# Designing a minibinder for a thiamine-binding domain protein

A tryptophan sits on a helix at one end of this binding site, beside an exposed beta strand. It belongs to our target, a thiamine-binding protein domain-containing protein from Negativicutes. All structures and outcomes here come from computation, and no affinity has been measured.

Target sequence: MNTLIALCIAPCGTGDEYAADVAEIVDIIRRSGLKSRTNSMFTEIEGEWDEVMSVVKKATFHFAERGIRTEVIMKADIRPGHTNMMTRKVAAVEDILKK

Starting binder, 94 residues: GSSSSSSLYFFFFDPKKDKFDEDDLKEALEFAKKQGNKQAVKLIEKLLKSGGSFDAFMDAMKEVFGDEDASFEVFIFRDDDTGSYKVFLVLFNS

Predicted complex (target, then binder):
Amino acid sequence: MNTLIALCIAPCGTGDEYAADVAEIVDIIRRSGLKSRTNSMFTEIEGEWDEVMSVVKKATFHFAERGIRTEVIMKADIRPGHTNMMTRKVAAVEDILKK
Amino acid sequence: GSSSSSSLYFFFFDPKKDKFDEDDLKEALEFAKKQGNKQAVKLIEKLLKSGGSFDAFMDAMKEVFGDEDASFEVFIFRDDDTGSYKVFLVLFNS
Repeated sequence: MNTLIALCIAPCGTGDEYAADVAEIVDIIRRSGLKSRTNSMFTEIEGEWDEVMSVVKKATFHFAERGIRTEVIMKADIRPGHTNMMTRKVAAVEDILKK
Repeated sequence: GSSSSSSLYFFFFDPKKDKFDEDDLKEALEFAKKQGNKQAVKLIEKLLKSGGSFDAFMDAMKEVFGDEDASFEVFIFRDDDTGSYKVFLVLFNS
């Protein structure tokens, strides 16, 4: 089933390492080959449920062995039979606003 | 929309054992039954029956949400003192 998520996984620590730690998470997501888009707050990911959730699991527990405090925020939008919701959701809103 | 309600469920997860806390799951099940949330009841019952691993949680969600448009939210916070995870799940009543 098509799965679109917005995901934020961030360490709670010193500012010196924050960006490097977040980059490790984004690297995991990008190496998955799933469609993704990173903004200032979240990384959006879209694909099949099993593939998306495999990436979420790996990213969520990435820092477990280092004892780093982490926060995970995820919002999921499940649309069976749909594709490219990452783009189409925004386009639908923009079309309404132009009318 | 505004006619649907949401329910919040809380579980500790032990990453070393790969298990959600069984007492938390039983408490959540009782709460879900009281709320009449059939999706939440189905999800938590499957998780209890399967041994409560993180993979079992994802599989249970797949089965519960697989046929219809759905949304849910997950928040996870690692506890510095114990290394366990606080997992919050937000589900909507149908």

The binder's third strand pairs with the target's strand from Thr70 to Ile78 through backbone hydrogen bonds. Its third helix lies against target Trp49, Met53, Lys57 and Phe61. Mutations always refer to the binder, and each variant is built on, and compared with, the best design so far.

Variant 1. F54Y/D69M/V74W/I76Y changes Phe54, which touches target Lys57 and Phe61, along with Asp69, Val74 and Ile76, which meet target Arg79, Met74 and Val72 respectively. Predicted affinity decreases sharply, and no reliable pose emerges. Two bulky rings may crowd the paired strands, though no single mutation can be blamed.

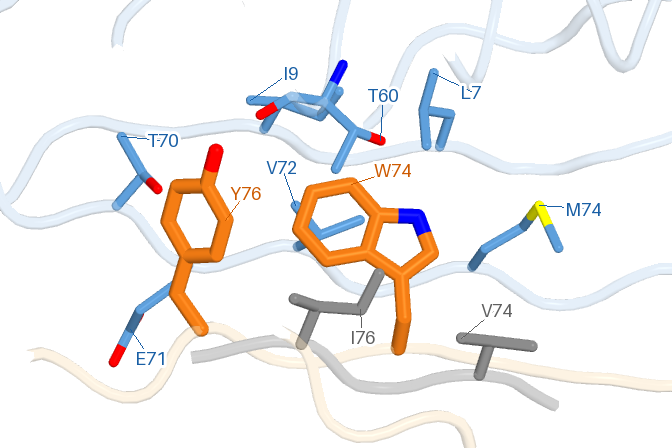
I76Y and V74W overlaid on the earlier pose near target Val72 and Met74, with old side chains gray, new ones orange and target residues blue. The close-ups each come from a single predicted structure, whose polar contacts are dashed; the discussion ignores those that don't recur across predictions.

Variant 2. D80K reverses the charge of a loop residue resting against target Arg69. Predicted affinity increases, and the mutation is kept. Lys80 touches target Ile68 as well as Arg69, and binder Arg78 gains a hydrogen bond to the Ile68 backbone. Lysine and arginine are both positive, so a better-seated loop is a likelier explanation than charge attraction.

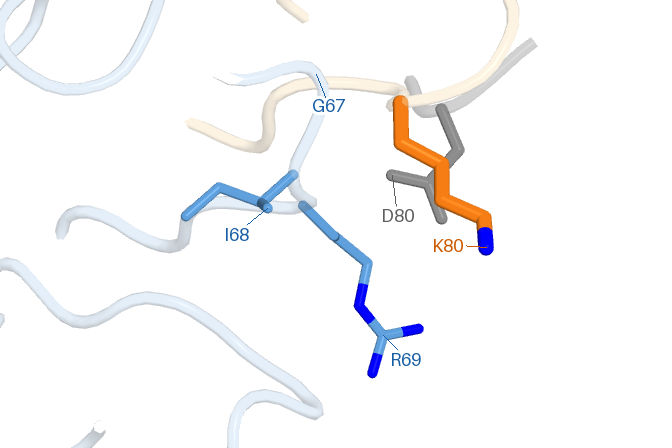
D80K beside target Gly67, Ile68 and Arg69.

Variant 3. F13A/E73A trims Phe13, which contacts target Phe61, and Glu73, which forms a salt bridge with target Lys75. The result is a large decrease in predicted affinity, with no dependable placement of the binder. Either lost contact could matter, and Phe13 may also support the binder's own fold.

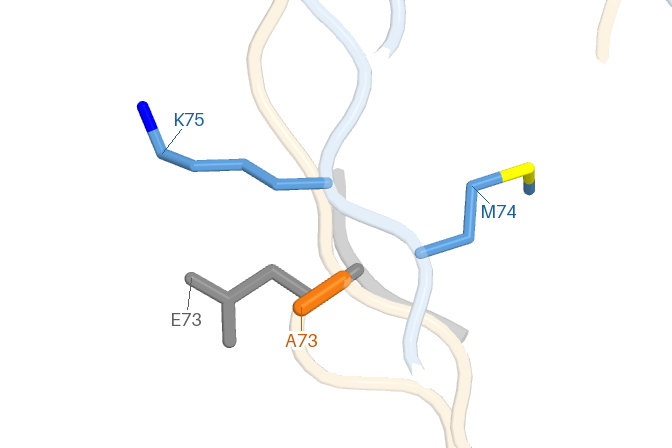
E73A near target Met74 and Lys75.

Variant 4. D55W/M61Y/E73Q/V74Y replaces the acids paired with target Lys57 and Lys75, plus Met61 and Val74, which touch target Trp49 and Met74. Predicted affinity decreases steeply. The complex cannot be modelled with confidence, plausibly because salt bridges disappear just as large rings need room.

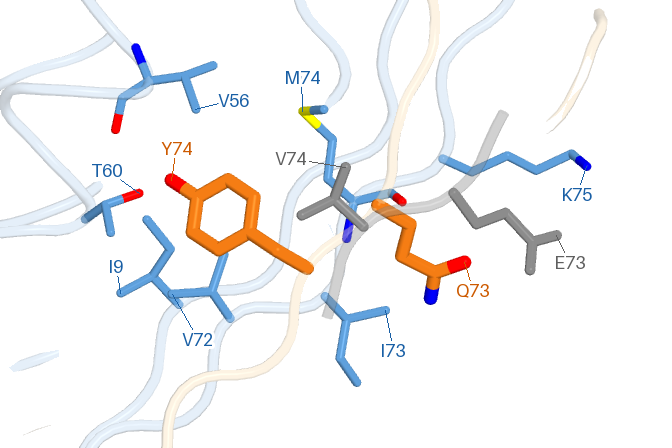
V74Y and E73Q overlaid on the earlier pose near target Ile73, Met74 and Lys75.

Variant 5. F54H/K62Y/E73K/K80V alters Phe54 (against target Lys57 and Phe61), Lys62 (target Trp49 and Asp50), Glu73 (target Lys75) and Lys80 (target Ile68 and Arg69). Predicted affinity decreases greatly, leaving the pose uncertain. Losing the salt bridge to Asp50 and putting a positive charge opposite Lys75 are possible causes.

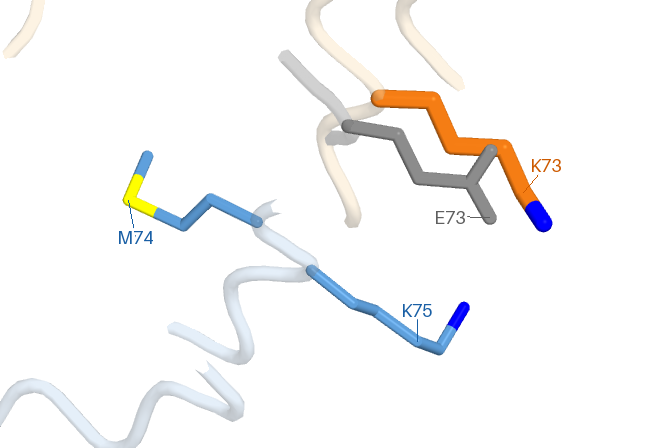
E73K overlaid on the earlier pose beside target Met74 and Lys75.

Variant 6. M58Y/K80Y puts tyrosines in place of Met58, which lies against target Met53 and Lys57, and Lys80, next to target Ile68 and Arg69. A large decrease in predicted affinity follows. Tyr58 touches target Trp49 and Met53, while Tyr80 keeps only Arg69. Binder Arg78 loses its hydrogen bond to target Ile68, and binder Asp59 approaches the like-charged target Asp50; both shifts may contribute.

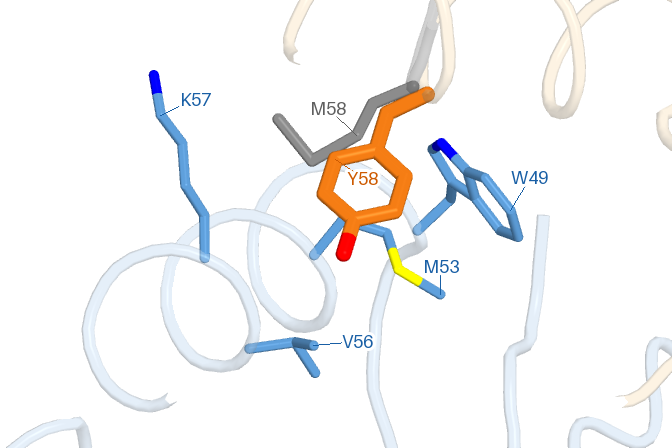
M58Y among target Trp49, Met53, Val56 and Lys57.

Variant 7. R78Y replaces an arginine that touches target Ala64 and Thr70 and hydrogen-bonds to the backbone there and at Ile68. Predicted affinity is essentially unchanged, and the mutation is set aside. Tyr78 rests against target Arg69 without those bonds, suggesting that they are dispensable when a large ring takes their place.

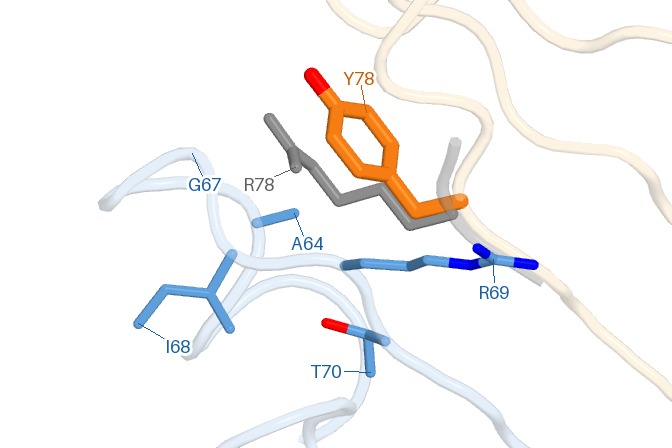
R78Y near target Ala64, Ile68, Arg69 and Thr70.

Variant 8. F54W/F77E/R78Y/K80P combines that same swap with changes to Phe54 (against target Lys57 and Phe61), Phe77 (target Glu71) and Lys80 (target Ile68 and Arg69). Predicted affinity increases, and all four carry forward. Trp54 keeps its predecessor's partners, Tyr78 covers target Ala64, Gly67 and Ile68, and Pro80 meets target Gly67 and Arg69. Binder Glu77, Asp79 and Asp81 all form salt bridges with Arg69. This acidic cluster may outweigh Glu77's closeness to target Glu71, but the credit belongs to the combination.

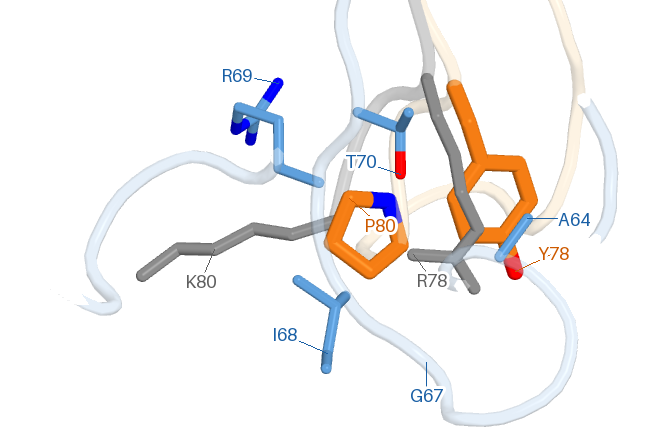
R78Y and K80P beside target Ala64 and the stretch from Gly67 to Thr70.

Variant 9. M61V/F65W shortens Met61, which touches target Trp49, and enlarges Phe65, which grazes target Met1 and Ile78. Predicted affinity decreases. Val61 still reaches Trp49 and Trp65 remains peripheral, so the contacts explain little. Valine's poor fit to helices could play a part.

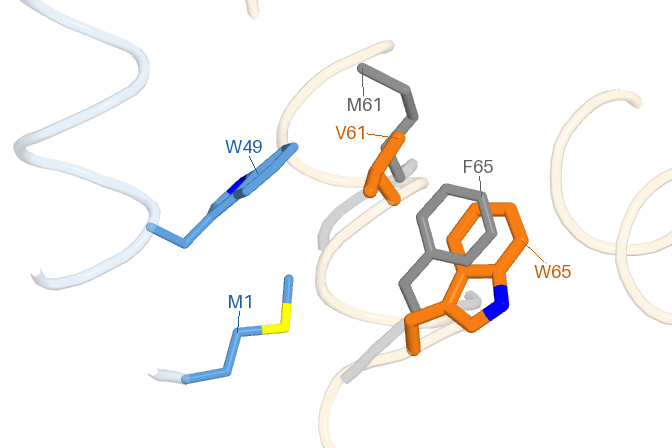
M61V and F65W near target Met1 and Trp49.

Variant 10. A70L enlarges an alanine that touches target Ile78 and pairs with its backbone. Predicted affinity holds steady, so alanine stays. Leucine makes the same contacts, and its extra carbons apparently add nothing useful.

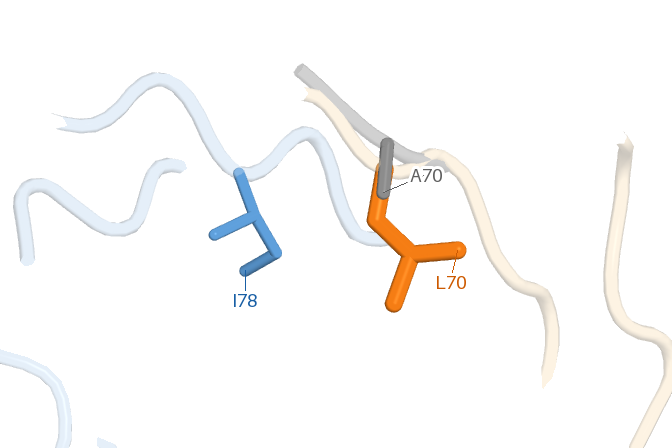
A70L beside target Ile78.

Variant 11. F72Q/E73I/I76L/Y78T rewrites much of the pairing strand. Phe72 nestles among target Trp49, Met74, Ala76 and Ile78, while Glu73, Ile76 and Tyr78 meet target Lys75, Val72 and the Ala64 region respectively. Predicted affinity decreases sharply. Backbone pairing survives, but Gln72 loses all of the ring's packing, and binder Asp81 loses its bridge to target Arg69. Emptying that hydrophobic patch is a likely cause, although it is not tested alone.

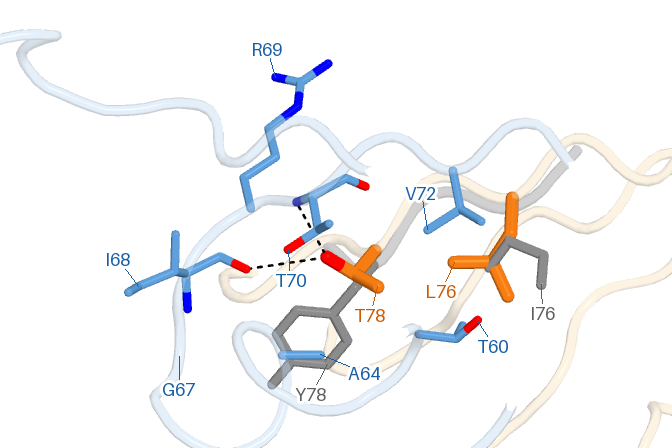
Y78T and I76L near target Thr60, Ala64, Thr70 and Val72.

Variant 12. M58F/V74L changes Met58, which touches target Met53 and makes a backbone hydrogen bond to target Trp49, and Val74, which lies against target Met74. Predicted affinity increases, making this the best design so far. Phe58 keeps those contacts and adds packing against Trp49, while Leu74 stays on Met74. Binder Phe65 now engages target Met1 and Trp49, and binder Trp54 reaches target Thr60. Together, the mutations probably fill the hydrophobic interface more completely.

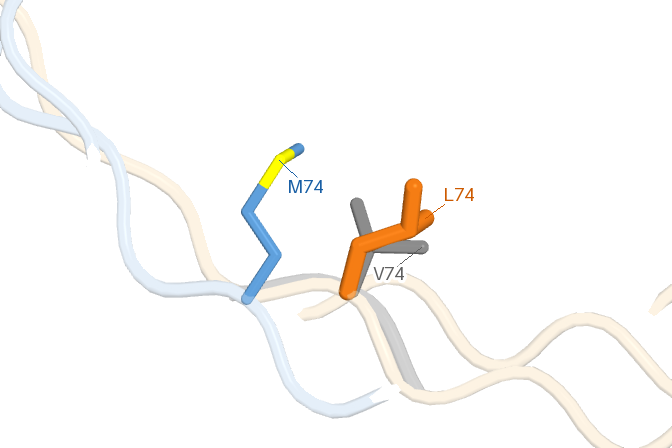
V74L beside target Met74.

Variant 13. A70K puts a charge on the alanine adjoining target Ile78. There is no appreciable change in predicted affinity, and the lysine is not kept. It loses the packing against Ile78 but retains the backbone hydrogen bond, which seems to be this position's main contribution.

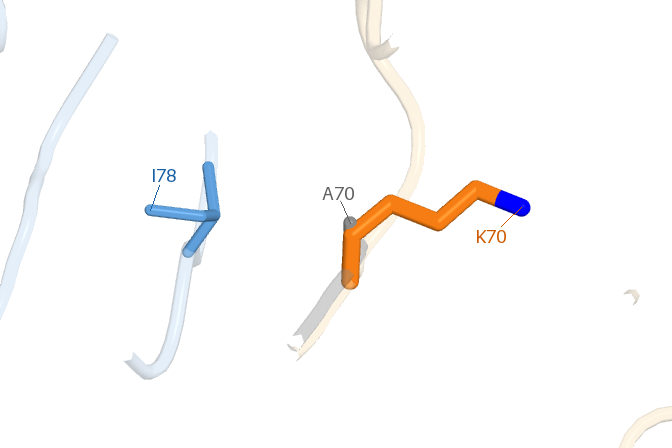
A70K beside target Ile78.

Variant 14. L74N exchanges the leucine against target Met74 for a polar residue of similar size. Predicted affinity decreases. Asn74 preserves both the contact and the backbone pairing, so the likely cost is chemical: an amide gives up water to sit beside a side chain that offers little hydrogen bonding in return.

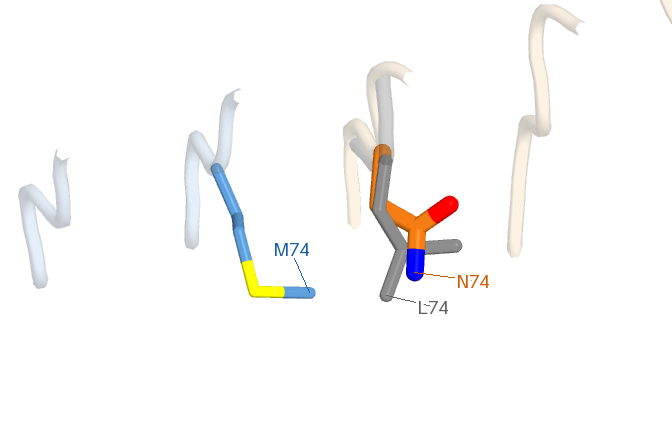
L74N beside target Met74.

Variant 15. E68L replaces a loop glutamate that only brushes target Ile78 and Pro80. Predicted affinity stays about level, and glutamate remains. Leucine makes equally faint contact, so this position probably lies too far out to matter much.

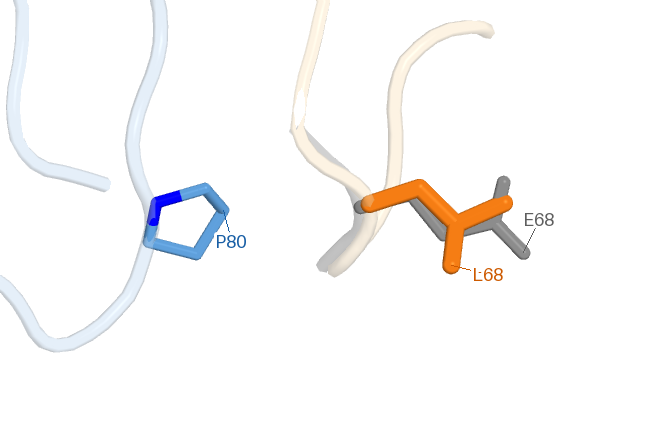
E68L near target Pro80.

Variant 16. W54F/D67N/F75S/Y78F changes Trp54 (against target Lys57, Thr60 and Phe61), Asp67 (grazing target Pro80), Phe75 (target Ile73) and Tyr78 (target Ala64, Gly67 and Ile68). The combination decreases predicted affinity. Phe54 no longer reaches Thr60 and Ser75 loses Ile73, while Asn67 and Phe78 keep the old contacts. Reduced packing at binder positions 54 and 75 is therefore a reasonable suspect.

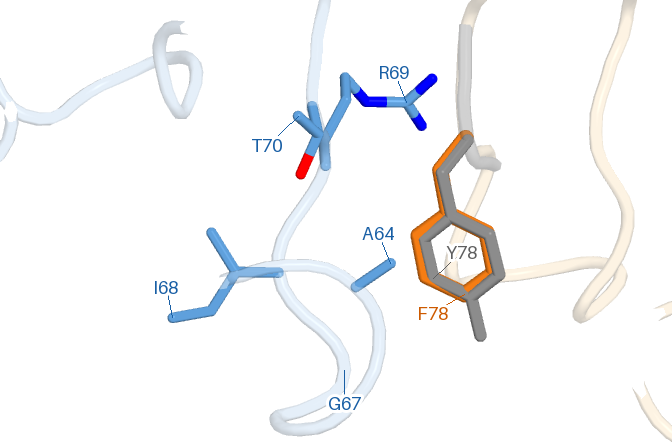
Y78F near target Ala64, Gly67 and Ile68.

Variant 17. Y78N removes the ring lying across target Ala64, Gly67 and Ile68. Predicted affinity decreases. Asn78 adds hydrogen bonds to the backbone of target Ile68 and Thr70, but binder Asp81 loses its salt bridge with target Arg69. Since arginine and tyrosine performed alike earlier, a large side chain may be worth more here than extra hydrogen bonds.

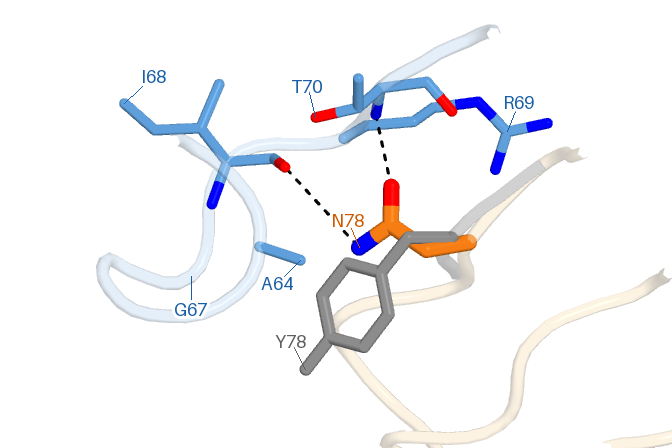
Y78N near target Ala64, Ile68, Arg69 and Thr70.

The overall best is variant 12, which carries F54W/M58F/V74L/F77E/R78Y/D80P relative to the start. Its predicted affinity is far higher than the starting design's, and its interface is modelled with confidence.

Final binder: GSSSSSSLYFFFFDPKKDKFDEDDLKEALEFAKKQGNKQAVKLIEKLLKSGGSWDAFFDAMKEVFGDEDASFELFIEYDPDTGSYKVFLVLFNS

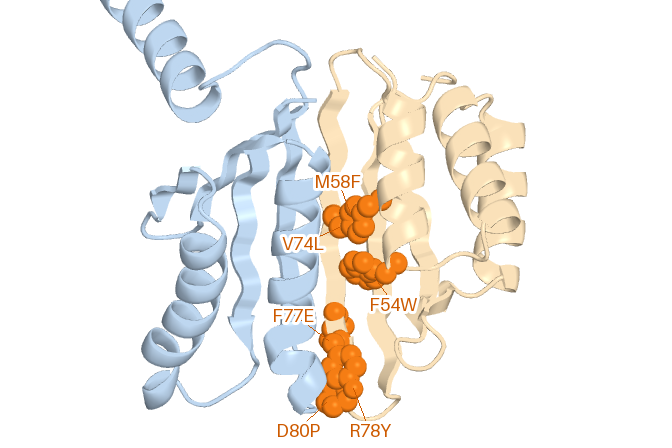
The final complex, with the target pale blue, the binder pale orange and side chains that differ from the start as orange spheres.

So what does this target want? The predictions favor a strand that pairs with target Thr70 through Ile78, backed by a hydrophobic helix face. Binder Phe58, Met61, Phe65 and Phe72 gather around target Trp49, and binder Trp54 covers target Lys57, Thr60 and Phe61. Medium-sized aliphatic residues suit binder positions 74 and 76, with Phe75 between them against target Ile73.

Around this core, the favored design has a large side chain at binder position 78, proline at 80, and acids at 77, 79 and 81 facing target Arg69. Binder Asp55, Lys62 and Asp69 complement target Lys57, Asp50 and Arg79. Binder positions 68 and 70 tolerate the substitutions tried.

The clearest things to avoid are small polar replacements at binder positions 74 and 78, where asparagine alone decreases predicted affinity. Less certainly, because these mutations come in groups, the predictions also disfavor bulky aromatics at 74 and 76, tyrosine at 58, stripping the rings from 13, 72 or 75, and removing the charges that complement the target's.